Mutational analysis of a nanobody against a Bacteroides DUF4945 domain-containing protein

The target was a DUF4945 domain-containing protein from Bacteroides.

Target sequence: MLLAVLSLSSCYDRSVLDDKGLNYFMPIAENVQYTQDNATVTLTWKIPTEVPEEFIRPIAVQIQVVENDIYRDRITLVNEETSHAFTIDPAKKYRYIVKLVGTFTGDAQETGRTSSVTSKGVIIKIE

Starting nanobody, numbered sequentially: QVQLQESGGGLVQTGGSLRLSCKASGRISDVFFIAWSRQAPGKQREFVASIIIRSGKTYYSGSVKGRFTVSRDNAKETVYLQMNDLKPEDSAVYYCAAFEVESSGGQYYMEPYWGRGTQVTVSS

Predicted complex (target, then binder):
């Protein structure tokens, strides 16, 4: 029954670590798009203007690279960049997962929370 | 890692101004960015403002945007927080810290050392 518990279940481990009684979620990147010129794929996105004030600016951007359904790489951009270009093999399938990373103010030990929180991923598939 | 010392706090009336200083023990040219945070009694520490040292790009929380200005003086190894149009809700201990990037396969921020802080009290 209250295994609707499942409502707390799936996130039980991680949500306990991340949820110290506050809104520890990080908003997602907005308007994730791409353009392609030959083997160059350029991703673009926007960083939300309203980010919880417990996070320090600049916001970092992580991009996971999936090639032929295999995770290949992860890059981190630390200056609130809103674009990044990749060189691809046009014979292969690509998708990218764009995440925002918020770093908390203050000492994580003193507050009992992790030092950062990563947003849900926004997936963009190169067609 | 660069150590920082906050100064310039004090008592000021609503509508007044204060300028806080964040002075580094070493060269800030080696630092990625310097951030200000604040904490009022009974509240969580919150982001106030930051400046990317190399580019001079600045960021502000919504609660201070338009009233506060962060700036740097690399020659003095100092970052300033100019606080104008102060309100009672701005009363807090203000802290600064330097952030560096450690990269070895993915870039990430190093854990900063926040200073002891400087008290700002805004009276009605």
């Amino acid at each position: 029954m209250l295994l609707a518990v499942l409502s707390l279940s799936s996130c039980y481990d991680r949500s306990v670590l991340d949820d110290k009684g506050l809104n520890y979620f990080m908003p997602i990147a907005e308007n994730v798009q791409y353009t392609q010129d030959n083997a160059t794929v350029t991703l673009t996105w926007k960083i939300p203007t309203e980010v919880p004030e417990e996070f320090i600016r600049p916001i970092a951007v992580q991009i996971q690279v999936v090639e032929n359904d295999i995770y290949r790489d992860r890059i981190t951009l630390v200056n609130e960049e809103t674009s990044h270009a990749f060189t691809i093999d046009p014979a292969k399938k690509y998708r990218y997962i764009v995440k925002l990373v918020g770093t908390f103010t203050g000492d994580a030990q003193e507050t009992g929370r992790t030092s950062s929180v990563t947003s849900k991923g926004v997936i963009i598939k190169i067609e | 890692q660069v150590q920082l010392q906050e100064s310039g706090g004090g008592l000021v009336q609503t509508g007044g101004s204060l300028r806080l200083s964040c002075k580094a023990s070493g060269r800030i040219s080696d630092v990625f960015f310097i951030a200000w945070s604040r904490q009022a009694p009974g509240k969580q520490r919150e982001f106030v403002a930051s400046i990317i040292i190399r580019s001079g790009k600045t960021y502000y929380s919504g609660s201070v945007k338009g009233r506060f200005t962060v700036s740097r003086d690399n020659a003095k190894e100092t970052v300033y927080l100019q606080m104008n149009d102060l309100k009672p809700e701005d009363s807090a201990v203000y802290y600064c810290a330097a952030f560096e990037v450690e990269s070895s396969g993915g870039q990430y921020y190093m854990e900063p050392y926040w200073g002891r802080g400087t008290q700002v009290t805004v009276s009605s």

All structures and binding effects described here came from computation rather than measurement.

(1) Mutating Phe33 to Leu (CDR1), Ser50 to Thr and Tyr59 to Asn (CDR2), and Tyr109 to Phe (CDR3) was predicted to be severely damaging. The original residues had covered target Ile56, Arg57, Pro58 and Val78, with Ser50 and Tyr109 hydrogen bonding to the target backbone. The mutant could not be placed reliably, and the starting nanobody remained the current lead.

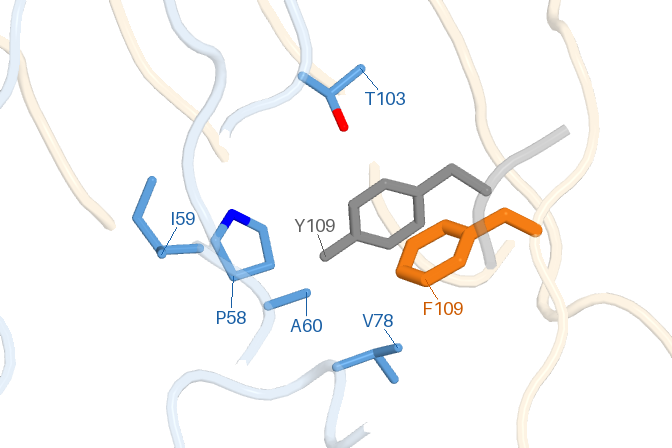
Tyr109 to Phe, overlaid on the earlier pose near target Pro58, Val78 and Thr103, with the old side chain gray, the new orange and target residues blue. The close-ups each come from a single predicted structure, whose polar contacts are dashed; some don't hold up in repeat predictions, and the text doesn't count them.

(2) Pro112 to Ala, in CDR3, was favored by the calculation and carried forward. Neither residue touched the target steadily, but the pose shifted: binder Met110 reached target Thr103, while binder Tyr109 lost its hydrogen bond to target Pro58. Removing proline may have freed the loop backbone to rearrange.

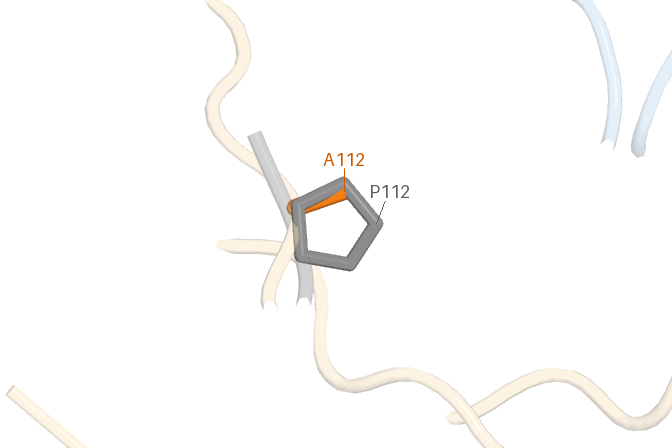
Pro112 to Ala, with no target residue close enough to be drawn.

(3) With Tyr108 to Arg in CDR3, the nanobody was predicted to bind worse than the current lead. Tyrosine had rested against target Ala60, Thr76, Val78 and Val101, whereas arginine only hydrogen bonded to the Thr76 backbone. This largely nonpolar strand surface probably suited a ring better than a flexible, charged side chain.

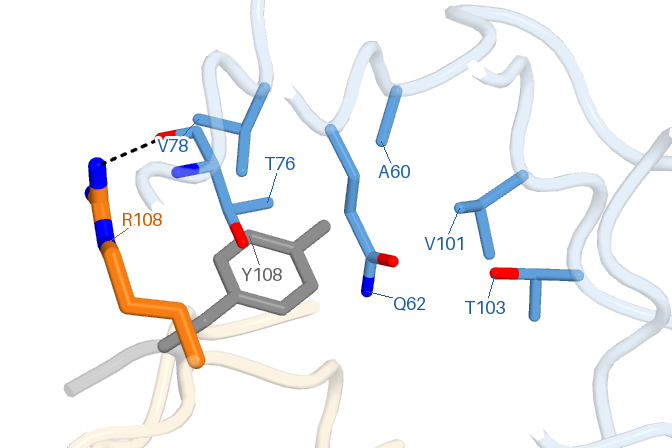
Tyr108 to Arg beside target Ala60, Thr76, Val78 and Val101.

(4) Phe32 to Leu, in CDR1, underperformed in silico. Leucine kept the contact with target Val78 but lost that with Asn79, suggesting that a ring spanned these neighbors better.

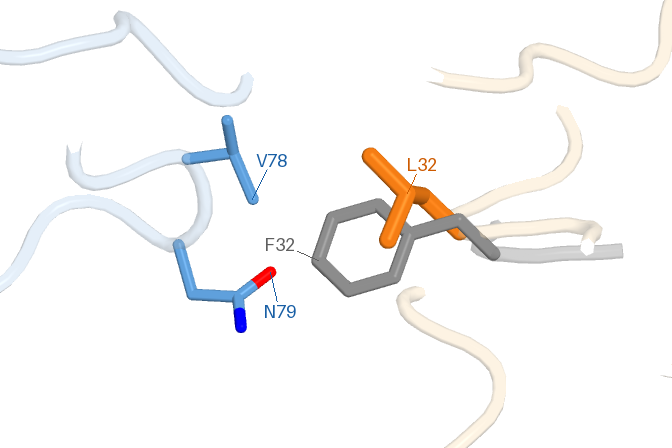
Phe32 to Leu beside target Val78 and Asn79.

(5) Val31 to Ile and Phe32 to His (CDR1), with Tyr109 to Asp (CDR3), had a positive predicted effect, and this mutant became the current lead. His32 still lay against target Val78 and added hydrogen bonds to its backbone and to Asn79, which phenylalanine's ring cannot form. Asp109 replaced a by then disengaged tyrosine and formed a salt bridge with target Arg113, while position 31 still lacked steady contact. Either polar gain could have contributed.

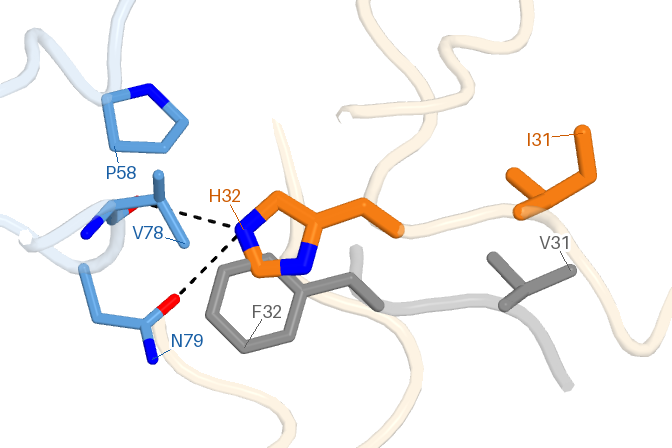
Phe32 to His and Val31 to Ile near target Pro58, Val78 and Asn79.

(6) Ser50 to Asp and Tyr59 to Arg (CDR2), with Phe99 to Asn and Gly106 to Ser (CDR3), were strongly disfavored by the calculation. No reliable complex emerged. In the current lead, Ser50 and Tyr59 had engaged target Arg57, Phe99 had covered target Ile56, and the Gly106 backbone had bonded to target Gln62, Arg74 and Thr76. Disruption at any of these sites was plausible.

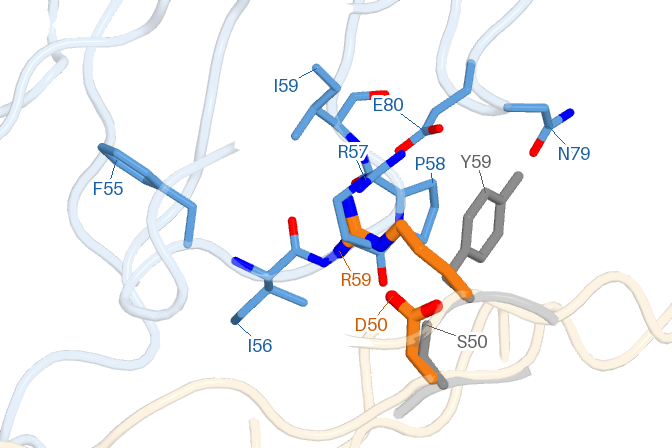
Tyr59 to Arg and Ser50 to Asp, overlaid on the earlier pose near target Arg57, Pro58 and Glu80.

(7) A mutant combining Phe33 to Glu (CDR1) with Ser50 to Leu and Ile52 to Val (CDR2) was predicted to bind far worse. Its placement was uncertain. Glutamate probably suited nonpolar target Ile56 and Pro58 poorly, leucine lacked the hydroxyl that had bonded to target Arg57, and valine offered less reach toward target Pro58 and Asn79.

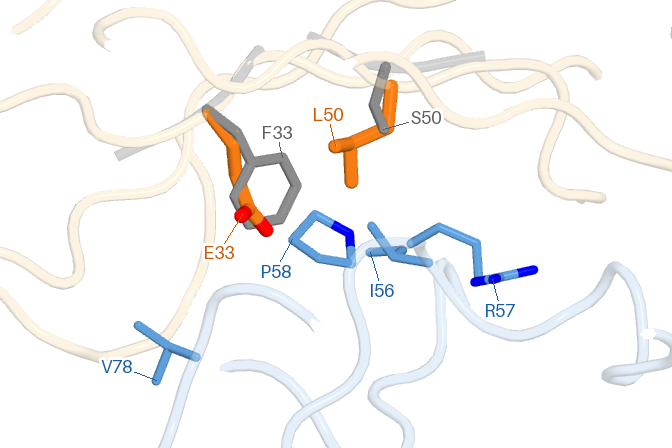
Phe33 to Glu and Ser50 to Leu, overlaid on the earlier pose near target Ile56, Arg57 and Pro58.

(8) Glu111 to Tyr, in CDR3, was predicted to be neutral and was not retained. The ring extended contact from target Gly112 to Thr111 and Arg113, but binder His32 and Gly106 lost hydrogen bonds, possibly offsetting the gain.

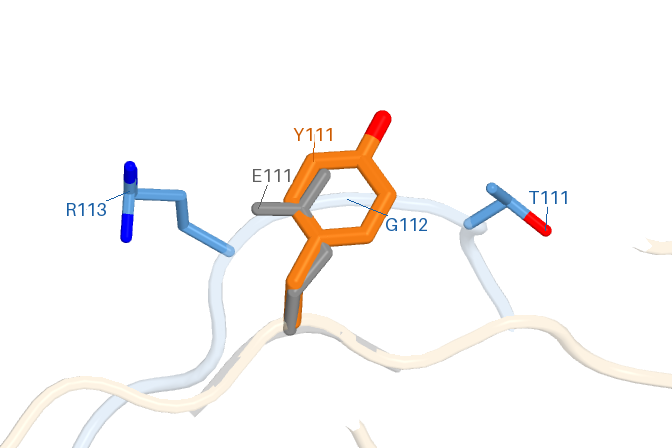
Glu111 to Tyr beside target Thr111, Gly112 and Arg113.

(9) The CDR3 mutations Gln107 to Asn, Tyr108 to Leu, Met110 to Thr and Ala112 to Asn together had a negative predicted effect. Asn107 bonded to target Arg74 instead of Thr76, and Leu108 covered less of the strand surface. Backbone pairing with target Gly112 and Thr114 disappeared, along with the salt bridge to Arg113, suggesting that CDR3 had loosened from this loop.

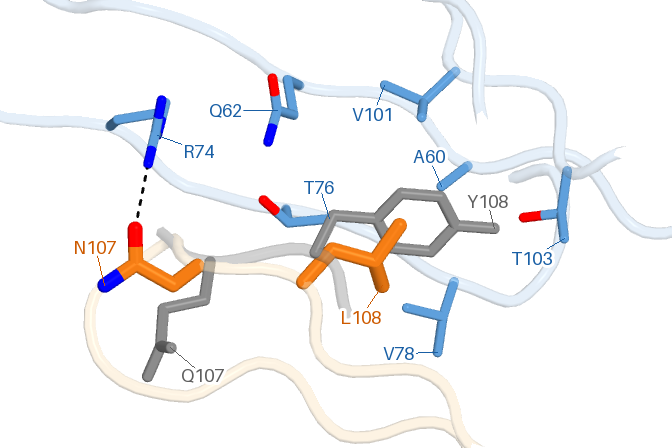
Tyr108 to Leu and Gln107 to Asn near target Arg74, Thr76 and Val101.

(10) Met110 to Trp, in CDR3, was predicted to be highly damaging. Tryptophan reached target Val78 and hydrogen bonded to Thr103, but its bond to target Thr114 was no longer backbone to backbone. Binder Ser103 and Gly106 also lost contacts, so the bulky ring may have displaced the loop.

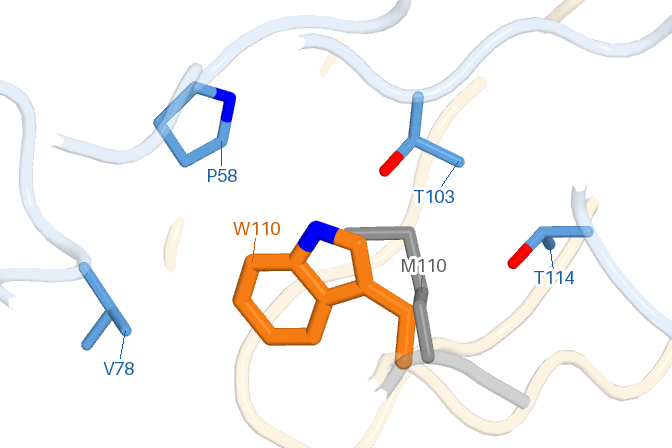
Met110 to Trp among target Val78, Thr103 and Thr114.

(11) Ala35 to Tyr (CDR1), Ile52 to Ser (CDR2), and Tyr108 to Lys and Tyr113 to Leu (CDR3) together underperformed greatly in silico. Tyr35 pressed against target Ile56 and Thr105, but the pose shifted. Ser52 only grazed target Asn79, and Lys108 and Leu113 lost the contacts their rings had made. The individual effects could not be separated.

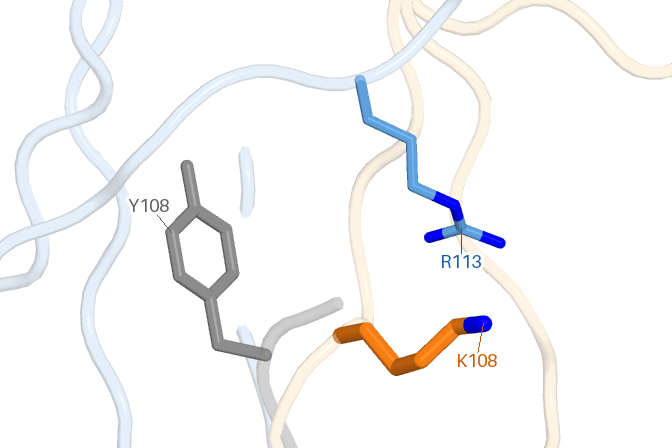
Tyr108 to Lys near target Arg113, with the old binder overlaid on the new pose.

(12) For His32 to Asp (CDR1), Ile52 to Asn (CDR2) and Gln107 to Thr (CDR3), the predicted effect was strongly negative. Position 32 let go of target Val78 and Asn79, and position 107 of target Thr76. Asn52 hydrogen bonded to target Asn79 but gave up isoleucine's packing, apparently too little compensation for these losses.

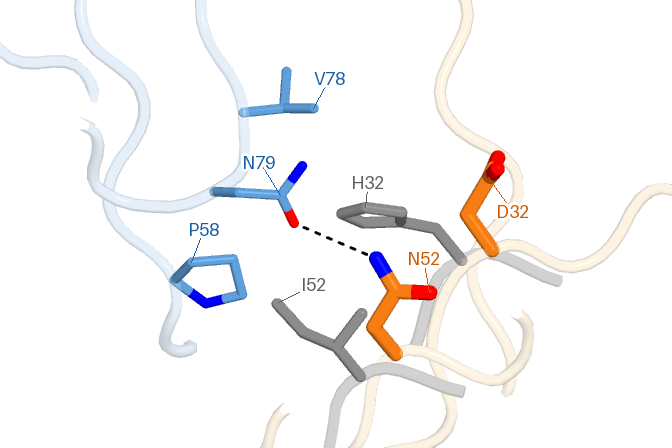
Ile52 to Asn and His32 to Asp near target Pro58, Val78 and Asn79.

(13) Met110 to Ala, in CDR3, was predicted to be tolerated, leaving the current lead unchanged. Contact with target Thr103 vanished while backbone pairing with Thr114 survived, suggesting that the main chain mattered more here than the side chain.

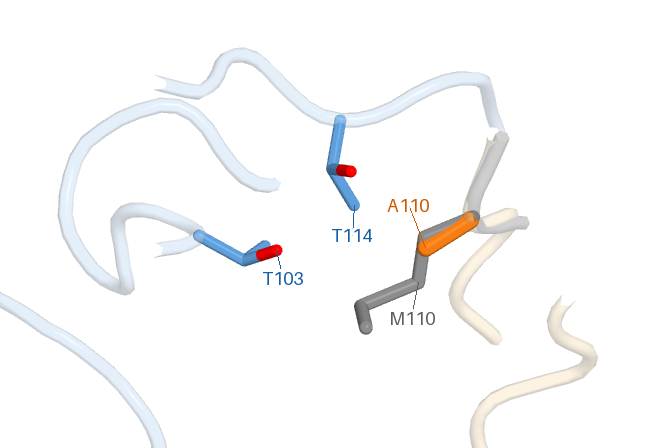
Met110 to Ala beside target Thr103 and Thr114.

(14) Met110 to Gln, at the same site, was disfavored by the calculation. The amide hydrogen bonded to target Thr103, but pairing with Thr114 was lost, as were backbone bonds from binder Gly106 and Gln107. As with tryptophan, a new side-chain bond seemed to come at the expense of loop alignment.

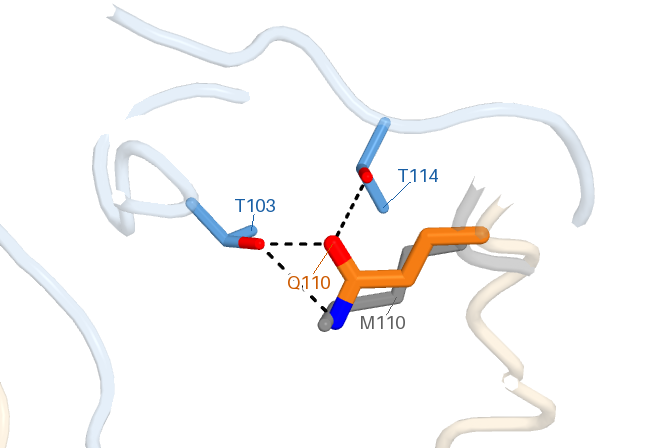
Met110 to Gln beside target Thr103 and Thr114.

(15) Ser50 to Gly (CDR2), with Ser103 to Arg, Gln107 to Leu and Tyr108 to Arg (CDR3), gave a mutant predicted to bind much worse. No dependable pose was available to explain it. Ser50 had bonded to target Arg57, and the replaced CDR3 residues had all touched target Thr76. Arg108 had already been unfavorable alone and probably contributed.

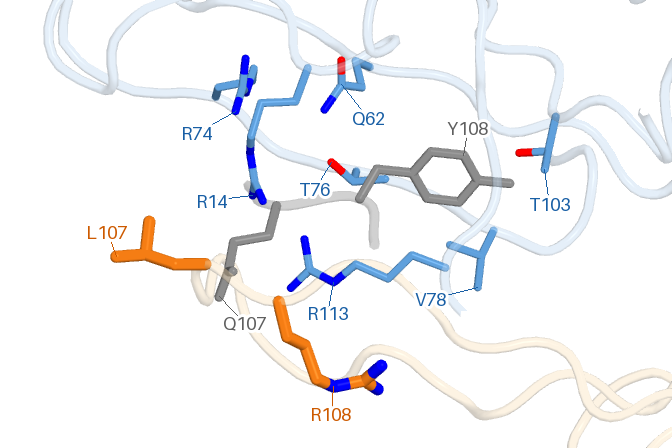
Tyr108 to Arg and Gln107 to Leu, overlaid on the earlier pose near target Arg74, Thr76 and Val78.

(16) In CDR3, Phe99 to Trp, Val101 to Ala, Asp109 to Asn and Glu111 to Asp were together heavily disfavored by the calculation. Trp99 stayed on target Ile56, but the shorter Ala101 and Asp111 lost target Val78 and Gly112, respectively. Neutral Asn109 could not maintain the salt bridge to target Arg113. These losses may have added up.

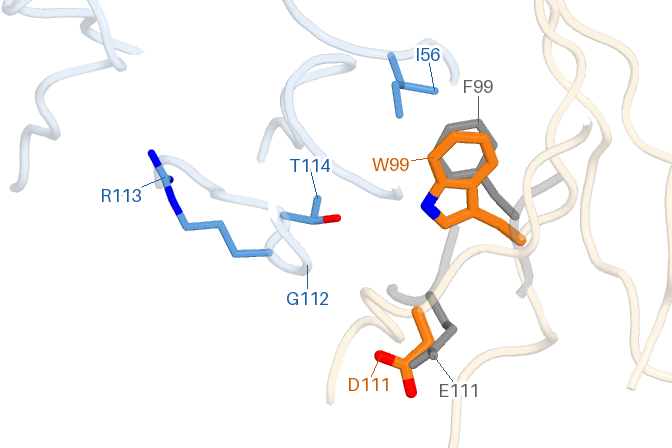
Phe99 to Trp and Glu111 to Asp near target Ile56, Gly112 and Arg113.

(17) Gly105 to Phe, in CDR3, left predicted binding essentially unchanged and was not kept. Both residues merely brushed target Arg74, so the ring apparently found little to rest on.

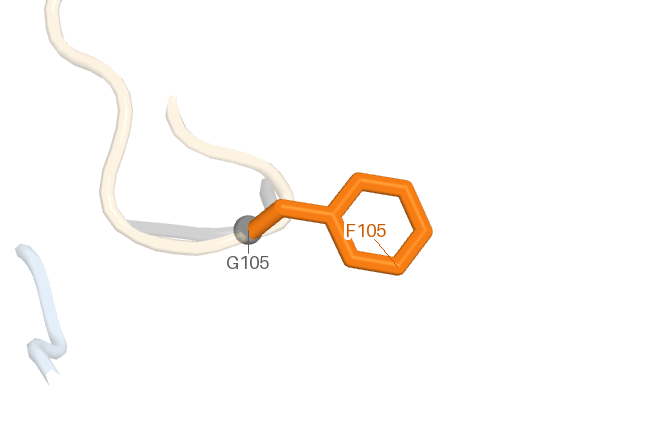
Gly105 to Phe, with no target residue near enough to be shown.

(18) Tyr59 to Ile (CDR2), with Gln107 to Tyr, Met110 to Ala and Glu111 to Tyr (CDR3), outperformed the current lead in silico and replaced it. Ile59 kept the packing against target Arg57, Pro58 and Glu80 but lost a hydrogen bond to Asn79, while binder Lys57 gained one to the target Glu80 backbone. Tyr107 and Ala110 preserved their backbone bonds, and Tyr111 spread along target Thr111 to Arg113. Ala110 and Tyr111 had each been neutral alone, so the gain presumably arose from the other mutations or from the combination.

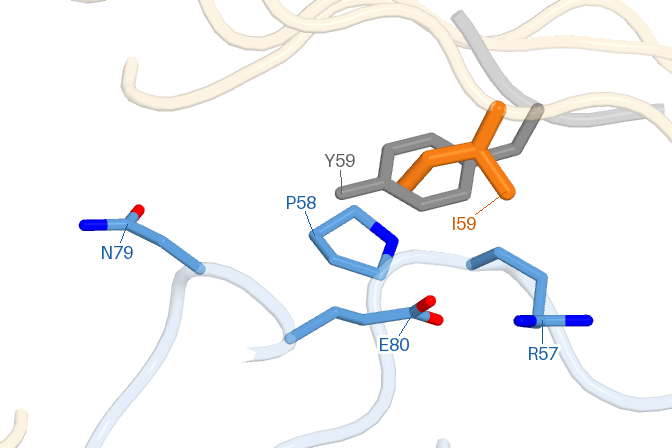
Tyr59 to Ile beside target Arg57, Pro58, Asn79 and Glu80.

Mutant 18 was the best design overall, with a confidently modelled interface and far better predicted binding than the starting nanobody. It carried Val31 to Ile, Phe32 to His, Tyr59 to Ile, Gln107 to Tyr, Tyr109 to Asp, Met110 to Ala, Glu111 to Tyr and Pro112 to Ala.

Final sequence: QVQLQESGGGLVQTGGSLRLSCKASGRISDIHFIAWSRQAPGKQREFVASIIIRSGKTIYSGSVKGRFTVSRDNAKETVYLQMNDLKPEDSAVYYCAAFEVESSGGYYDAYAYWGRGTQVTVSS

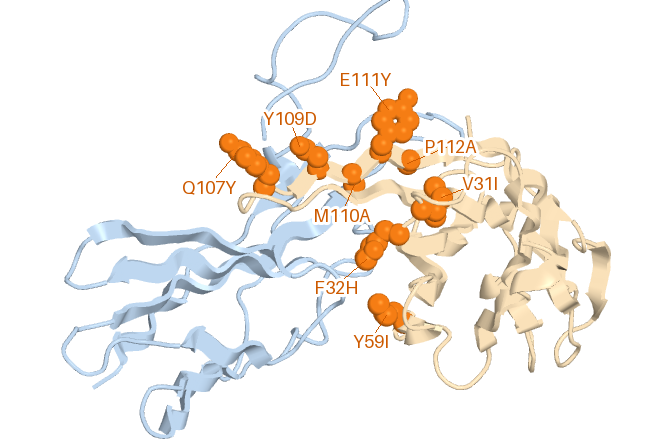
The final complex, with the target pale blue, the binder pale orange and side chains differing from the start as orange spheres.

Overall, the predictions favored a CDR3 whose backbone bonded to the target, through binder positions 106 and 107 around target Thr76, and positions 110 and 112 at target Thr114 and Gly112. Methionine or alanine suited position 110, and alanine was preferred to proline at 112. The favored designs also placed tyrosine at 108 on the nonpolar strand surface, aspartate at 109 opposite target Arg113, and a ring at 32, ultimately the hydrogen-bonding histidine, against target Val78 and Asn79. They covered target Ile56 to Pro58 with hydrophobic residues at binder positions 33, 47, 52, 59 and 99 and a small hydroxyl at 50, although none of these was tested alone.

The predictions argued against a positive charge at 108, leucine at 32, and tryptophan or glutamine at 110. Less directly, they argued against combinations that put charged or polar groups on the hydrophobic contacts. Extra side-chain contacts brought no predicted benefit when they cost CDR3 its backbone hydrogen bonds.